# Side-chain changes in a minibinder against a TIGR03085 family protein

The target was a TIGR03085 family protein from Thermomonosporaceae, and the binder was a minibinder of 64 residues in three helices. All structures and binding effects described here were computed, and none was measured.

Target sequence: MDTQSNSGPAGSADQANPARAERRLLCDALVESGPEAPTLCAGWTTADLAAHLVVREGRPDTWPGMALRPLGFHTERVRRRTKRVTPFPQLVERIREGPPKWSLYALPGADKSANTVEYFVHHEDIRRAVPDWTPRELPPGLEEVLWRRLKIARFVLRKVSVEVTLVRPDGKTLRVGKGARAARVHGPIGELVLWALGRCDVAQVRFTGDAEAVEVLRQESWRL

Starting design: NDPYEKMSPEERGRLQMATAVILLIELDNMPGDEEDAIDDADEDGKSPEARFAARAFAEYARAI

Backbone model:
């Protein structure tokens, strides 16, 4: 008898809140990888990434440095201290517990709206940092939220002078750039998110359109 | 007058991150096509609020 022992209420709650599901999976990946594994975040091990997530949710005094580069020294100091003084298993458990009750990220809707993309992308930052990674199938609930968040790509691409259209497998599109030359970026929703948020080397997307426009989009410099 | 320009960098940075989170919640609750108000990220000729929101989203995306 193939009885599913893990088909209880937790599965239903995960479908309703994809951020919670991705948080759990990211924490499982942190435990499996240990504190010294690589990530796609330049210069960061899994311990660095874990400290980042703890600080993001629990230290609002670091938010100015996340938003404004000249203030980044404080954010980096806090992150490095948190990594140094907090045992890695404790970092993981703080992430697992979710944002502190007093945090902005604990507001109704904030976890789903603001944290889903964060946890999805950083989960992939761990998964795709090893040589033989493979893409995973994403639950439809996660893809729905990620597609809605993909609208922020308009702000990432605002300085690129190319008309960019993101194309999902069912043909639905989102235009995110302006310009005289046009290109299309094709792929599963998760790959489009990774591409739009700078993980271009590992995002499995396909380009069509004007050759010069496509060349601009293949270069990571367009993001910044 | 642009009240965001009078803030200290620390106050502005905190407000940018908080604004991005709140706007993401609001975006999830928007019916249909409110994208034009957010989609137009050109900064000249925009209200201070629109310019601030556009930067908040850009910085939020960069922080990921």
């Amino acid at each position: 008898m193939d009885t599913q022992s893990n088909s209880g209420p937790a599965g239903s709650a995960d479908q309703a809140n994809p951020a919670r599901a991705e948080r759990r999976l990211l924490c499982d990946a942190l435990v499996e990888s240990g504190p010294e594994a690589p990530t796609l975040c330049a210069g960061w091990t899994t311990a660095d990434l874990a400290a980042h997530l703890v600080v993001r949710e629990g230290r609002p005094d670091t938010w100015p440095g996340m938003a404004l580069r000249p203030l980044g020294f404080h954010t980096e100091r806090v992150r490095r201290r948190t990594k140094r003084v907090t045992p890695f298993p404790q970092l993981v458990e703080r992430i697992r517990e979710g944002p502190p009750k007093w945090s902005l990220y604990a507001l109704p809707g904030a976890d789903k709206s603001a944290n889903t993309v964060e946890y999805f992308v950083h989960h992939e930052d761990i998964r795709r940092a090893v040589p033989d990674w493979t893409p995973r199938e994403l639950p439809p609930g996660l893809e729905e939220v990620l597609w809605r968040r993909l609208k922020i790509a308009r702000f990432v691409l605002r300085k690129v002078s190319v008309e960019v259209t993101l194309v999902r497998p069912d043909g639905k599109t989102l235009r995110v750039g302006k310009g005289a030359r046009a290109a299309r970026v094709h792929g599963p929703i998760g790959e489009l998110v990774l591409w739009a948020l700078g993980r271009c080397d590992v995002a499995q997307v396909r380009f069509t359109g004007d050759a010069e426009a496509v060349e601009v989009l293949r270069q990571e410099s367009w993001r910044l | 007058n642009d009240p965001y320009e009078k803030m200290s960098p620390e106050e502005r940075g905190r407000l940018q991150m908080a604004t991005a989170v709140i706007l993401l919640i609001e975006l999830d609750n928007m019916p249909g096509d409110e994208e034009d108000a957010i989609d137009d990220a050109d900064e000249d000729g925009k209200s201070p609020e629109a310019r601030f929101a556009a930067r908040a989203f850009a910085e939020y995306a960069r922080a990921i």

In the starting model, helix 1 lay along a largely nonpolar surface. Binder M17 rested on target W63 and A67, binder V21 on target L104, Y105 and A114, and binder L24 and I25 around target S113. Near the end of that helix, binder D28 hydrogen-bonded to target S113 and formed salt bridges with target R148 and R149.

Helix 2 met the target through a salt bridge between binder D39 and target R154. On helix 3, binder A54, F57 and A58 gathered around target F155, while binder Y60 hydrogen-bonded to the backbone of target A114. The binder's last residue, I64, sat against target V117, E118, V121 and L197. Each round mutated the best design so far, beginning with this one.

Round 1. Three mutations, R to Y at position 12, I to F at position 38 and A to L at position 61, were together predicted to weaken binding. Binder R12 had only grazed target L68, binder I38 had no consistent partner, and binder A61 lay at the fringe of target I152, V156 and L197. The variant could not be placed reliably on the target, so its contacts offered no explanation. The starting design was retained.

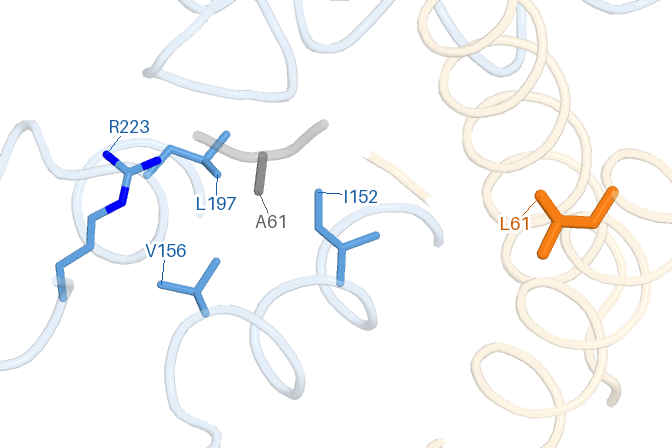
A to L at position 61, overlaid on the earlier pose, with the old side chain gray, the new one orange and target I152, V156, L197 and R223 blue. Only one of the repeated predictions is pictured each time, with dashes for its possible hydrogen bonds; some don't hold up in repeat predictions, and the text doesn't count them.

Round 2. Changing I to V at position 25, A to R at position 58 and A to S at position 61 left predicted binding about the same. The shorter valine kept target A110 but lost G109 and S113. Binder R58 still lay on target F155, though near the like charge of target R158, and binder S61 remained marginal. These changes were either minor or offset one another, and none was kept.

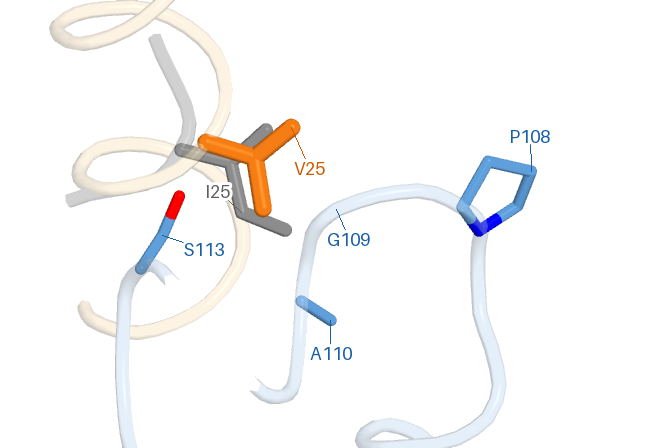
I to V at position 25, with target P108, G109, A110 and S113.

Round 3. A single mutation on helix 2, D to L at position 39, was computed to be highly favorable. The aspartate had formed a salt bridge with target R154, whereas the leucine lay against target K151, R154 and F155. Lysine and arginine carry long hydrocarbon stems beneath their charges, and covering those stems along with an aromatic ring was probably worth more than the ion pair. This variant became the best design so far.

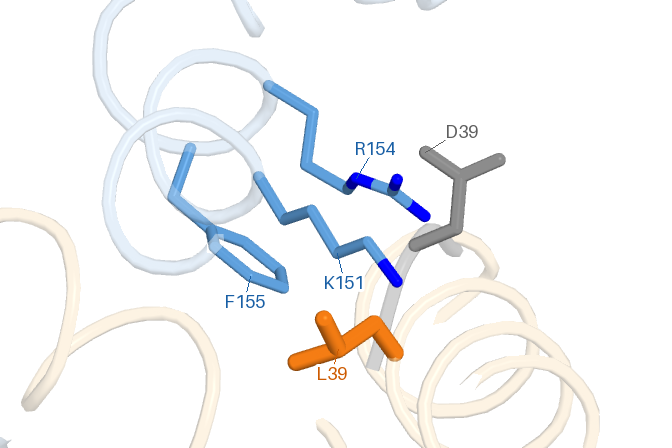
D to L at position 39, with target K151, R154 and F155.

Round 4. The mutation D to Q at position 28 was predicted to weaken binding greatly. The aspartate had engaged target S113, R148 and R149, but the glutamine found no lasting partner. The binder also shifted, and its R14 left target P60 and P64. Losing the hold at this end of helix 1 may have let the whole helix move. Binder D28 stayed.

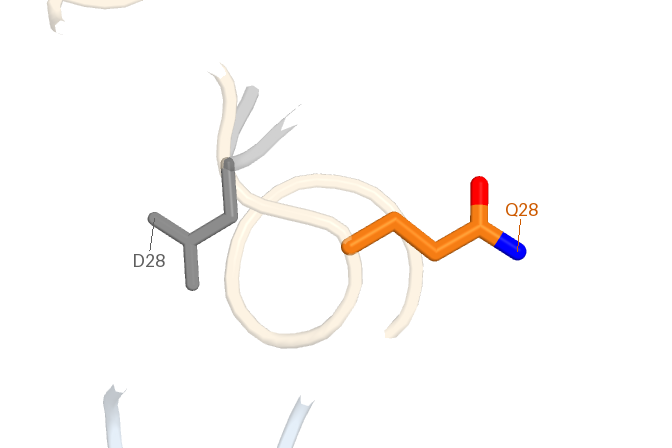
D to Q at position 28, with the old binder overlaid on the new pose and no target residue near enough to draw.

Round 5. Changing Y to A at position 60 was computed to be strongly unfavorable. From helix 3, the tyrosine had laid its ring against target A114, V117 and I152 and hydrogen-bonded to the backbone of A114. Alanine has neither ring nor hydroxyl, and the variant had no dependable binding position. The tyrosine therefore appeared to be an anchor, and it was retained.

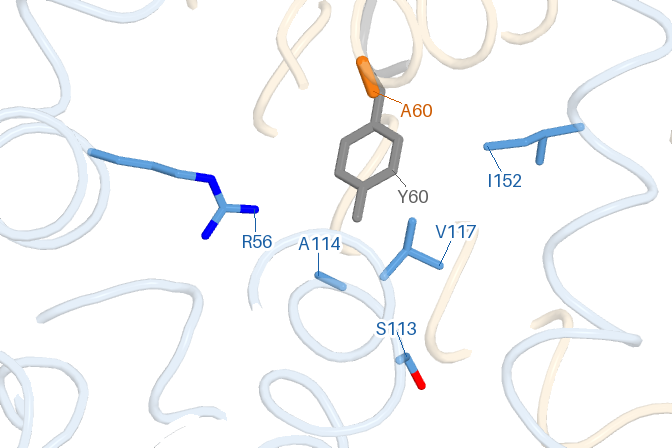
Y to A at position 60, with target R56, S113, A114, V117 and I152.

Round 6. The combination of A to F at position 18, I to K at position 25 and E to Q at position 35 was predicted to weaken binding sharply. Binder F18 reached target L104, but the lysine kept only target A110, where isoleucine had also covered L107 and G109. Binder E35 had formed salt bridges with target R148, R149 and K151, and glutamine offered just a hydrogen bond to K151. Either loss could have mattered, and the set was dropped.

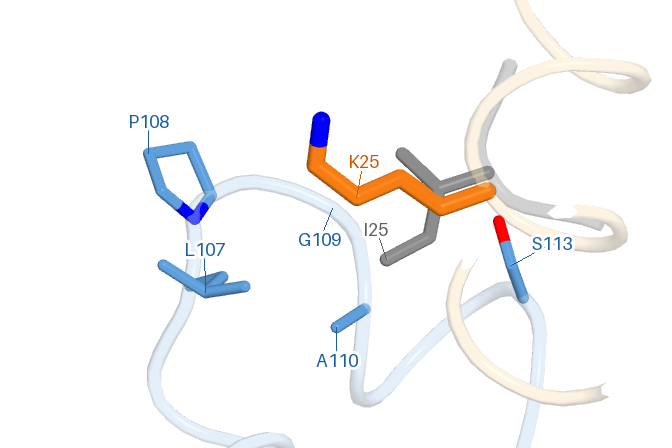
I to K at position 25, with target L107, P108, G109, A110 and S113.

Round 7. Together, L to G at position 27, D to I at position 42 and A to S at position 63 were computed to be unfavorable. Binder S63 gained a hydrogen bond to target R56, and binder I42 touched target F155 as the aspartate had. However, the backbone hydrogen bond from binder position 27 to target R148 disappeared and the pose moved. Flexible glycine may have loosened the end of helix 1, although its effect was not isolated. The round 3 design remained in place.

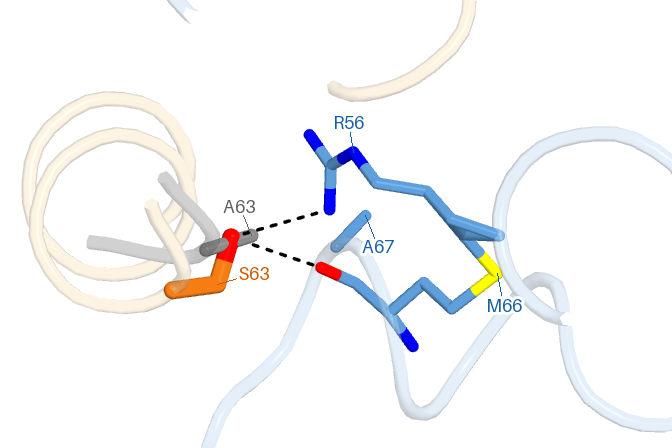
A to S at position 63, with target R56, M66 and A67.

Round 8. With A to R at position 18, D to E at position 28 and R to P at position 62, binding was predicted to weaken greatly. No trustworthy pose emerged, so the cause stayed uncertain. Proline could have disrupted helix 3, arginine brought a charge near the nonpolar target residues W63 and L104, and the longer glutamate might have fitted poorly between target S113, R148 and R149. All three were discarded.

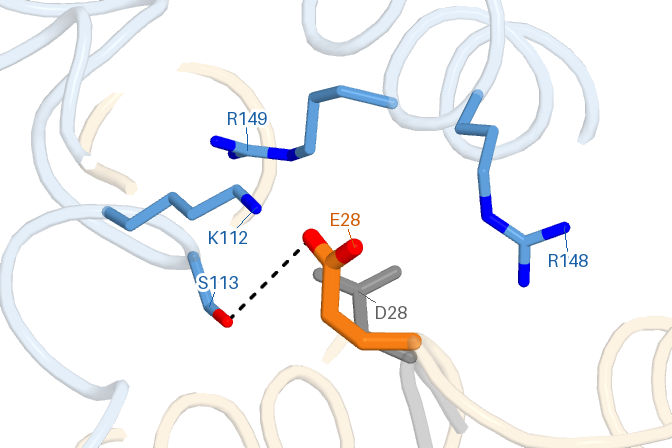
D to E at position 28, with target K112, S113, R148 and R149.

Round 9. On its own, A to S at position 63 was predicted to strengthen binding. The alanine had touched target M66 and A67. Serine kept M66 and hydrogen-bonded to target R56 through both side chain and backbone, apparently outweighing the contacts that binder I64 lost with target V117 and L197. This suggested that the setback in round 7 had come from one or both of its companions. Binder S63 joined L39 in the best design so far.

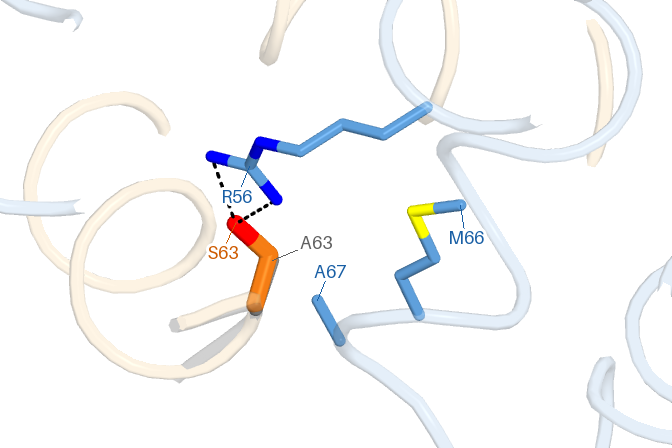
A to S at position 63, beside target R56, M66 and A67.

Round 10. Exchanging I for its isomer, I to L at position 22, was computed to be about neutral. Both side chains rested on target L104, and elsewhere binder E59 picked up target L68. This spot on helix 1 seemed indifferent to where the nonpolar side chain branched. The isoleucine was kept.

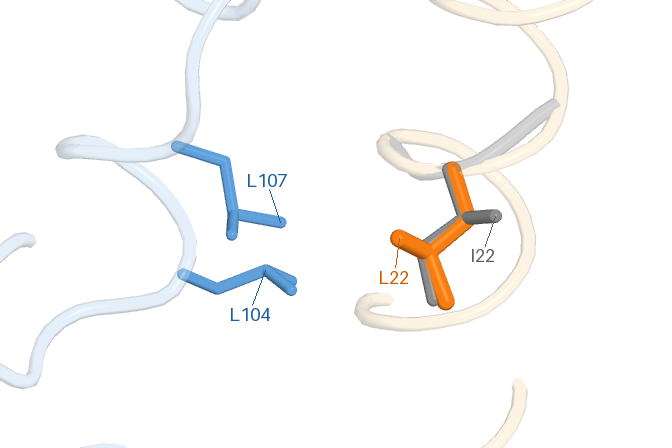
I to L at position 22, with target L104 and L107.

Round 11. The mutations G to M at position 13, E to Y at position 43 and R to W at position 62 were jointly computed to be very unfavorable. Each found a nonpolar partner: methionine on target P64 and L68, tyrosine on target F155 and tryptophan on target V156. Meanwhile, the salt bridges from binder E43 to target R154 and from binder D44 to target K178 vanished. The added bulk apparently could not compensate, and the variant was set aside.

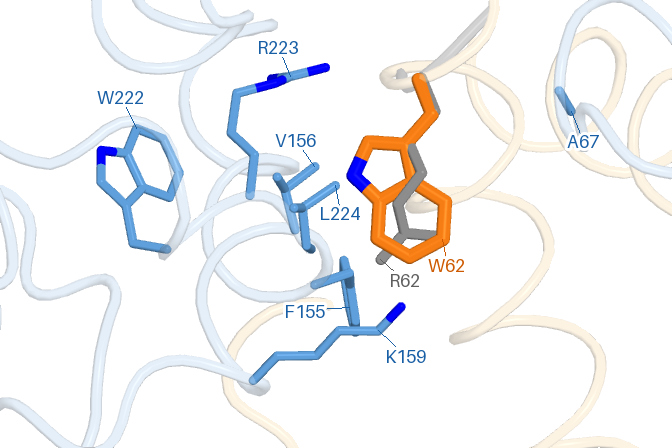
R to W at position 62, with target residues including A67, V156, K159 and L224.

Round 12. Changing L to F at position 24 was predicted to weaken binding substantially. The leucine had touched target S113 and R149, and the ring added target A114 and I152. At the same time, binder Y60 stopped resting on target A114, and binder E35 lost its packing against target R148. The larger side chain may have crowded the neighbouring tyrosine, a reminder that one residue can gain contacts at another's expense. Binder L24 was retained.

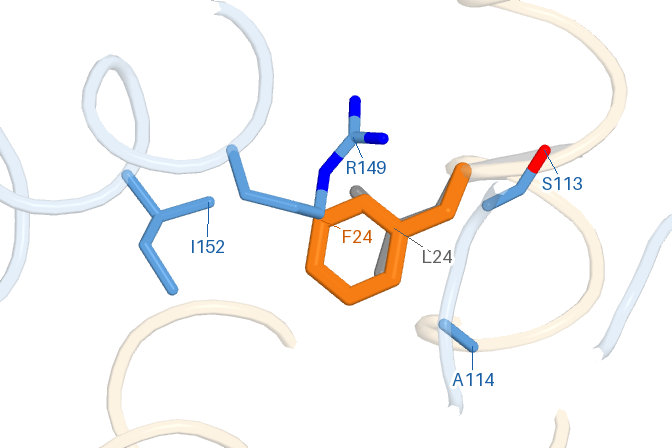
L to F at position 24, with target S113, A114, R149 and I152.

Round 13. The mutation L to I at position 27 was computed to be strongly unfavorable. The backbone of binder L27 had hydrogen-bonded to target R148, whereas isoleucine only skimmed target R148 and R149. Binder M30 lost its own backbone bond to that same R148, and binder L39 left target F155. Branching close to the main chain probably altered the end of helix 1, so a side chain could matter even where the backbone made the contact. Leucine stayed.

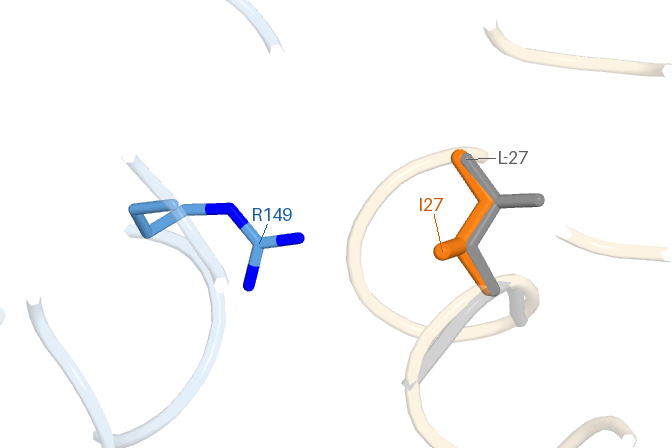
L to I at position 27, with target R149.

Round 14. Combining L to Y at position 39, E to I at position 59 and I to D at position 64 was predicted to weaken binding severely. The variant had no reliable placement, and no single cause could be assigned. Aspartate would have put a negative charge where binder I64 had touched target E118 and V121, and tyrosine may have fitted poorly among target K151, R154 and F155. None was carried forward.

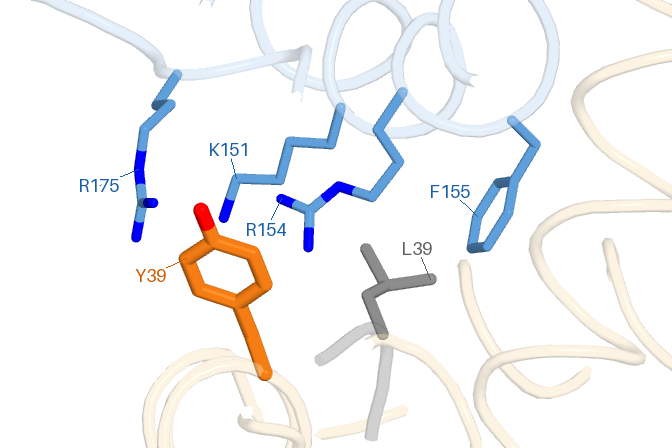
L to Y at position 39, overlaid on the earlier pose, with target K151, R154, F155 and R175.

Round 15. Three mutations on helix 1, M to W at position 17, L to T at position 24 and I to Y at position 25, were computed to be highly unfavorable. The tryptophan kept target W63 and added M66 and a hydrogen bond to Y105, while the threonine stayed on target S113. The tyrosine retained target G109 but lost L107 and A110. The binder shifted, suggesting that the reshaped helix face no longer matched this surface. The round 9 design was kept.

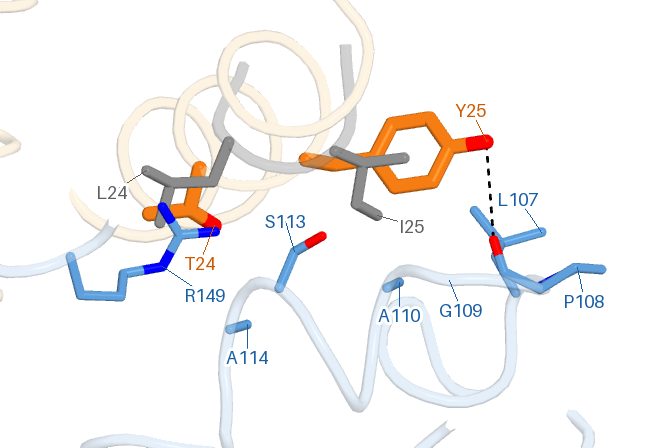
I to Y at position 25 and L to T at position 24, with target residues including L107, G109, A110, S113 and R149.

Round 16. After G to A at position 13, I to M at position 25 and D to P at position 40, binding was predicted to weaken markedly. The alanine settled on target P64, but the methionine held only target A110 of the isoleucine's former partners. Proline touched target F155 in place of a salt bridge to target R154 and, lacking a backbone amide hydrogen, may also have distorted helix 2. These effects could not be separated, and the set was dropped.

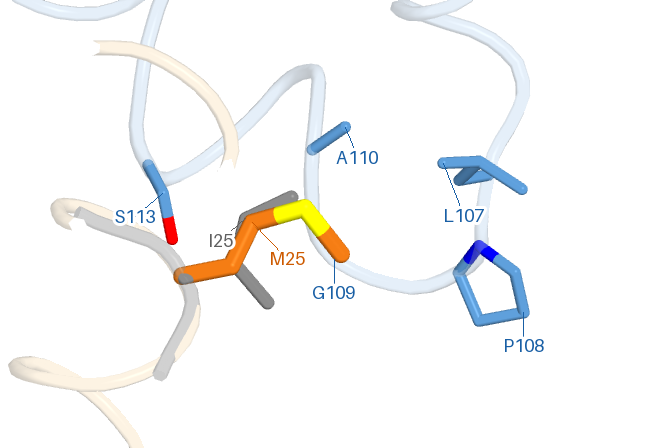
I to M at position 25, with target L107, P108, G109, A110 and S113.

Round 17. The set N to R at position 29, D to I at position 42 and E to F at position 59 was predicted to strengthen binding. Binder E59 had touched only target A67, whereas the phenylalanine spread over target W63, P64, A67 and L68. Binder I42 gave target F155 a nonpolar neighbour in place of an acid, and binder R29 merely brushed target P108. Better coverage of nonpolar surface was a plausible reason, though no mutation was tested alone. All three entered the best design so far.

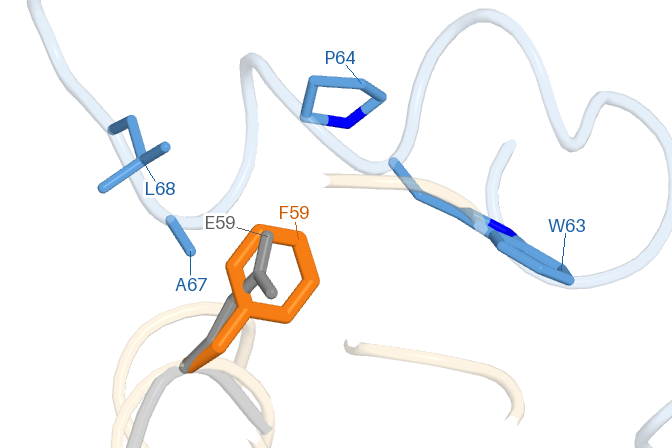
E to F at position 59, with target W63, P64, A67 and L68.

Round 18. Changing A to E at position 18, L to M at position 27 and D to F at position 28 left computed binding essentially unchanged. Binder E18 had little contact with target L104, and binder M27 preserved the backbone bond to target R148. Binder F28 gave up the aspartate's salt bridges but lay across target K112, S113, V145 and R148, keeping its own backbone bond to R148. Broad packing may thus have substituted for charge pairing. The variant was not adopted.

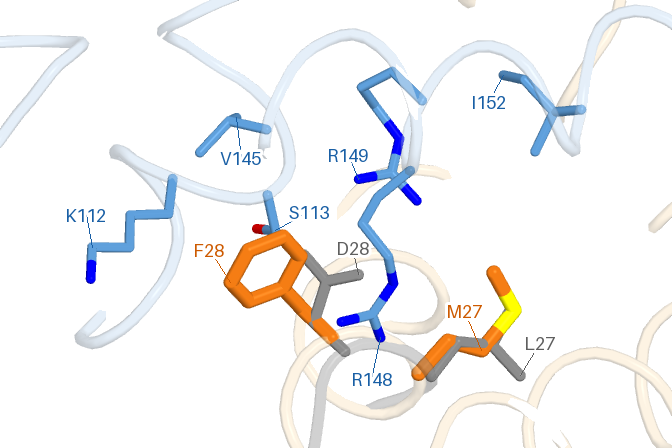
D to F at position 28 and L to M at position 27, with target K112, S113, V145, R148, R149 and I152.

The best design overall came from round 17 and was predicted to bind far more strongly than the start. It carried N to R at position 29, D to L at position 39, D to I at position 42, E to F at position 59 and A to S at position 63.

Final design: NDPYEKMSPEERGRLQMATAVILLIELDRMPGDEEDAILDAIEDGKSPEARFAARAFAFYARSI

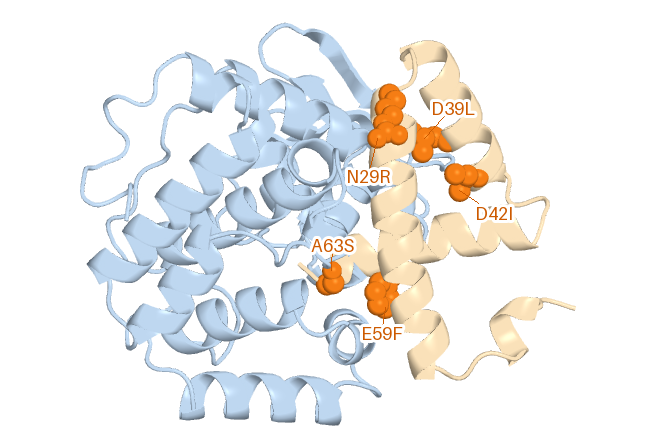
The final complex, with the target pale blue, the binder pale orange and side chains that differ from the start as orange spheres.

Taken together, the predictions favored a binder that covered this target's nonpolar patches with closely fitting side chains while keeping specific hydrogen bonds. Single mutations gave the firmest evidence. They favored tyrosine at binder position 60 against target A114, V117 and I152, leucine at 39 against target K151 and F155, serine at 63 facing target R56, and leucine over phenylalanine at 24. The end of helix 1 did best when its backbone stayed bonded to target R148, with leucine at 27 and aspartate at 28, although methionine and phenylalanine were tolerated there together.

With less certainty, the predictions favored an aromatic ring at binder position 59, aliphatic side chains at 25, 42 and 64, and acids at 35, 40 and 43 facing target R148, K151 and R154. They disfavored alanine at binder position 60, a bulky ring at 24, isoleucine at 27 and glutamine at 28, as well as the combinations that introduced proline or glycine into a helix. Added contacts were predicted to help only when the binder's main holds on the target stayed in place.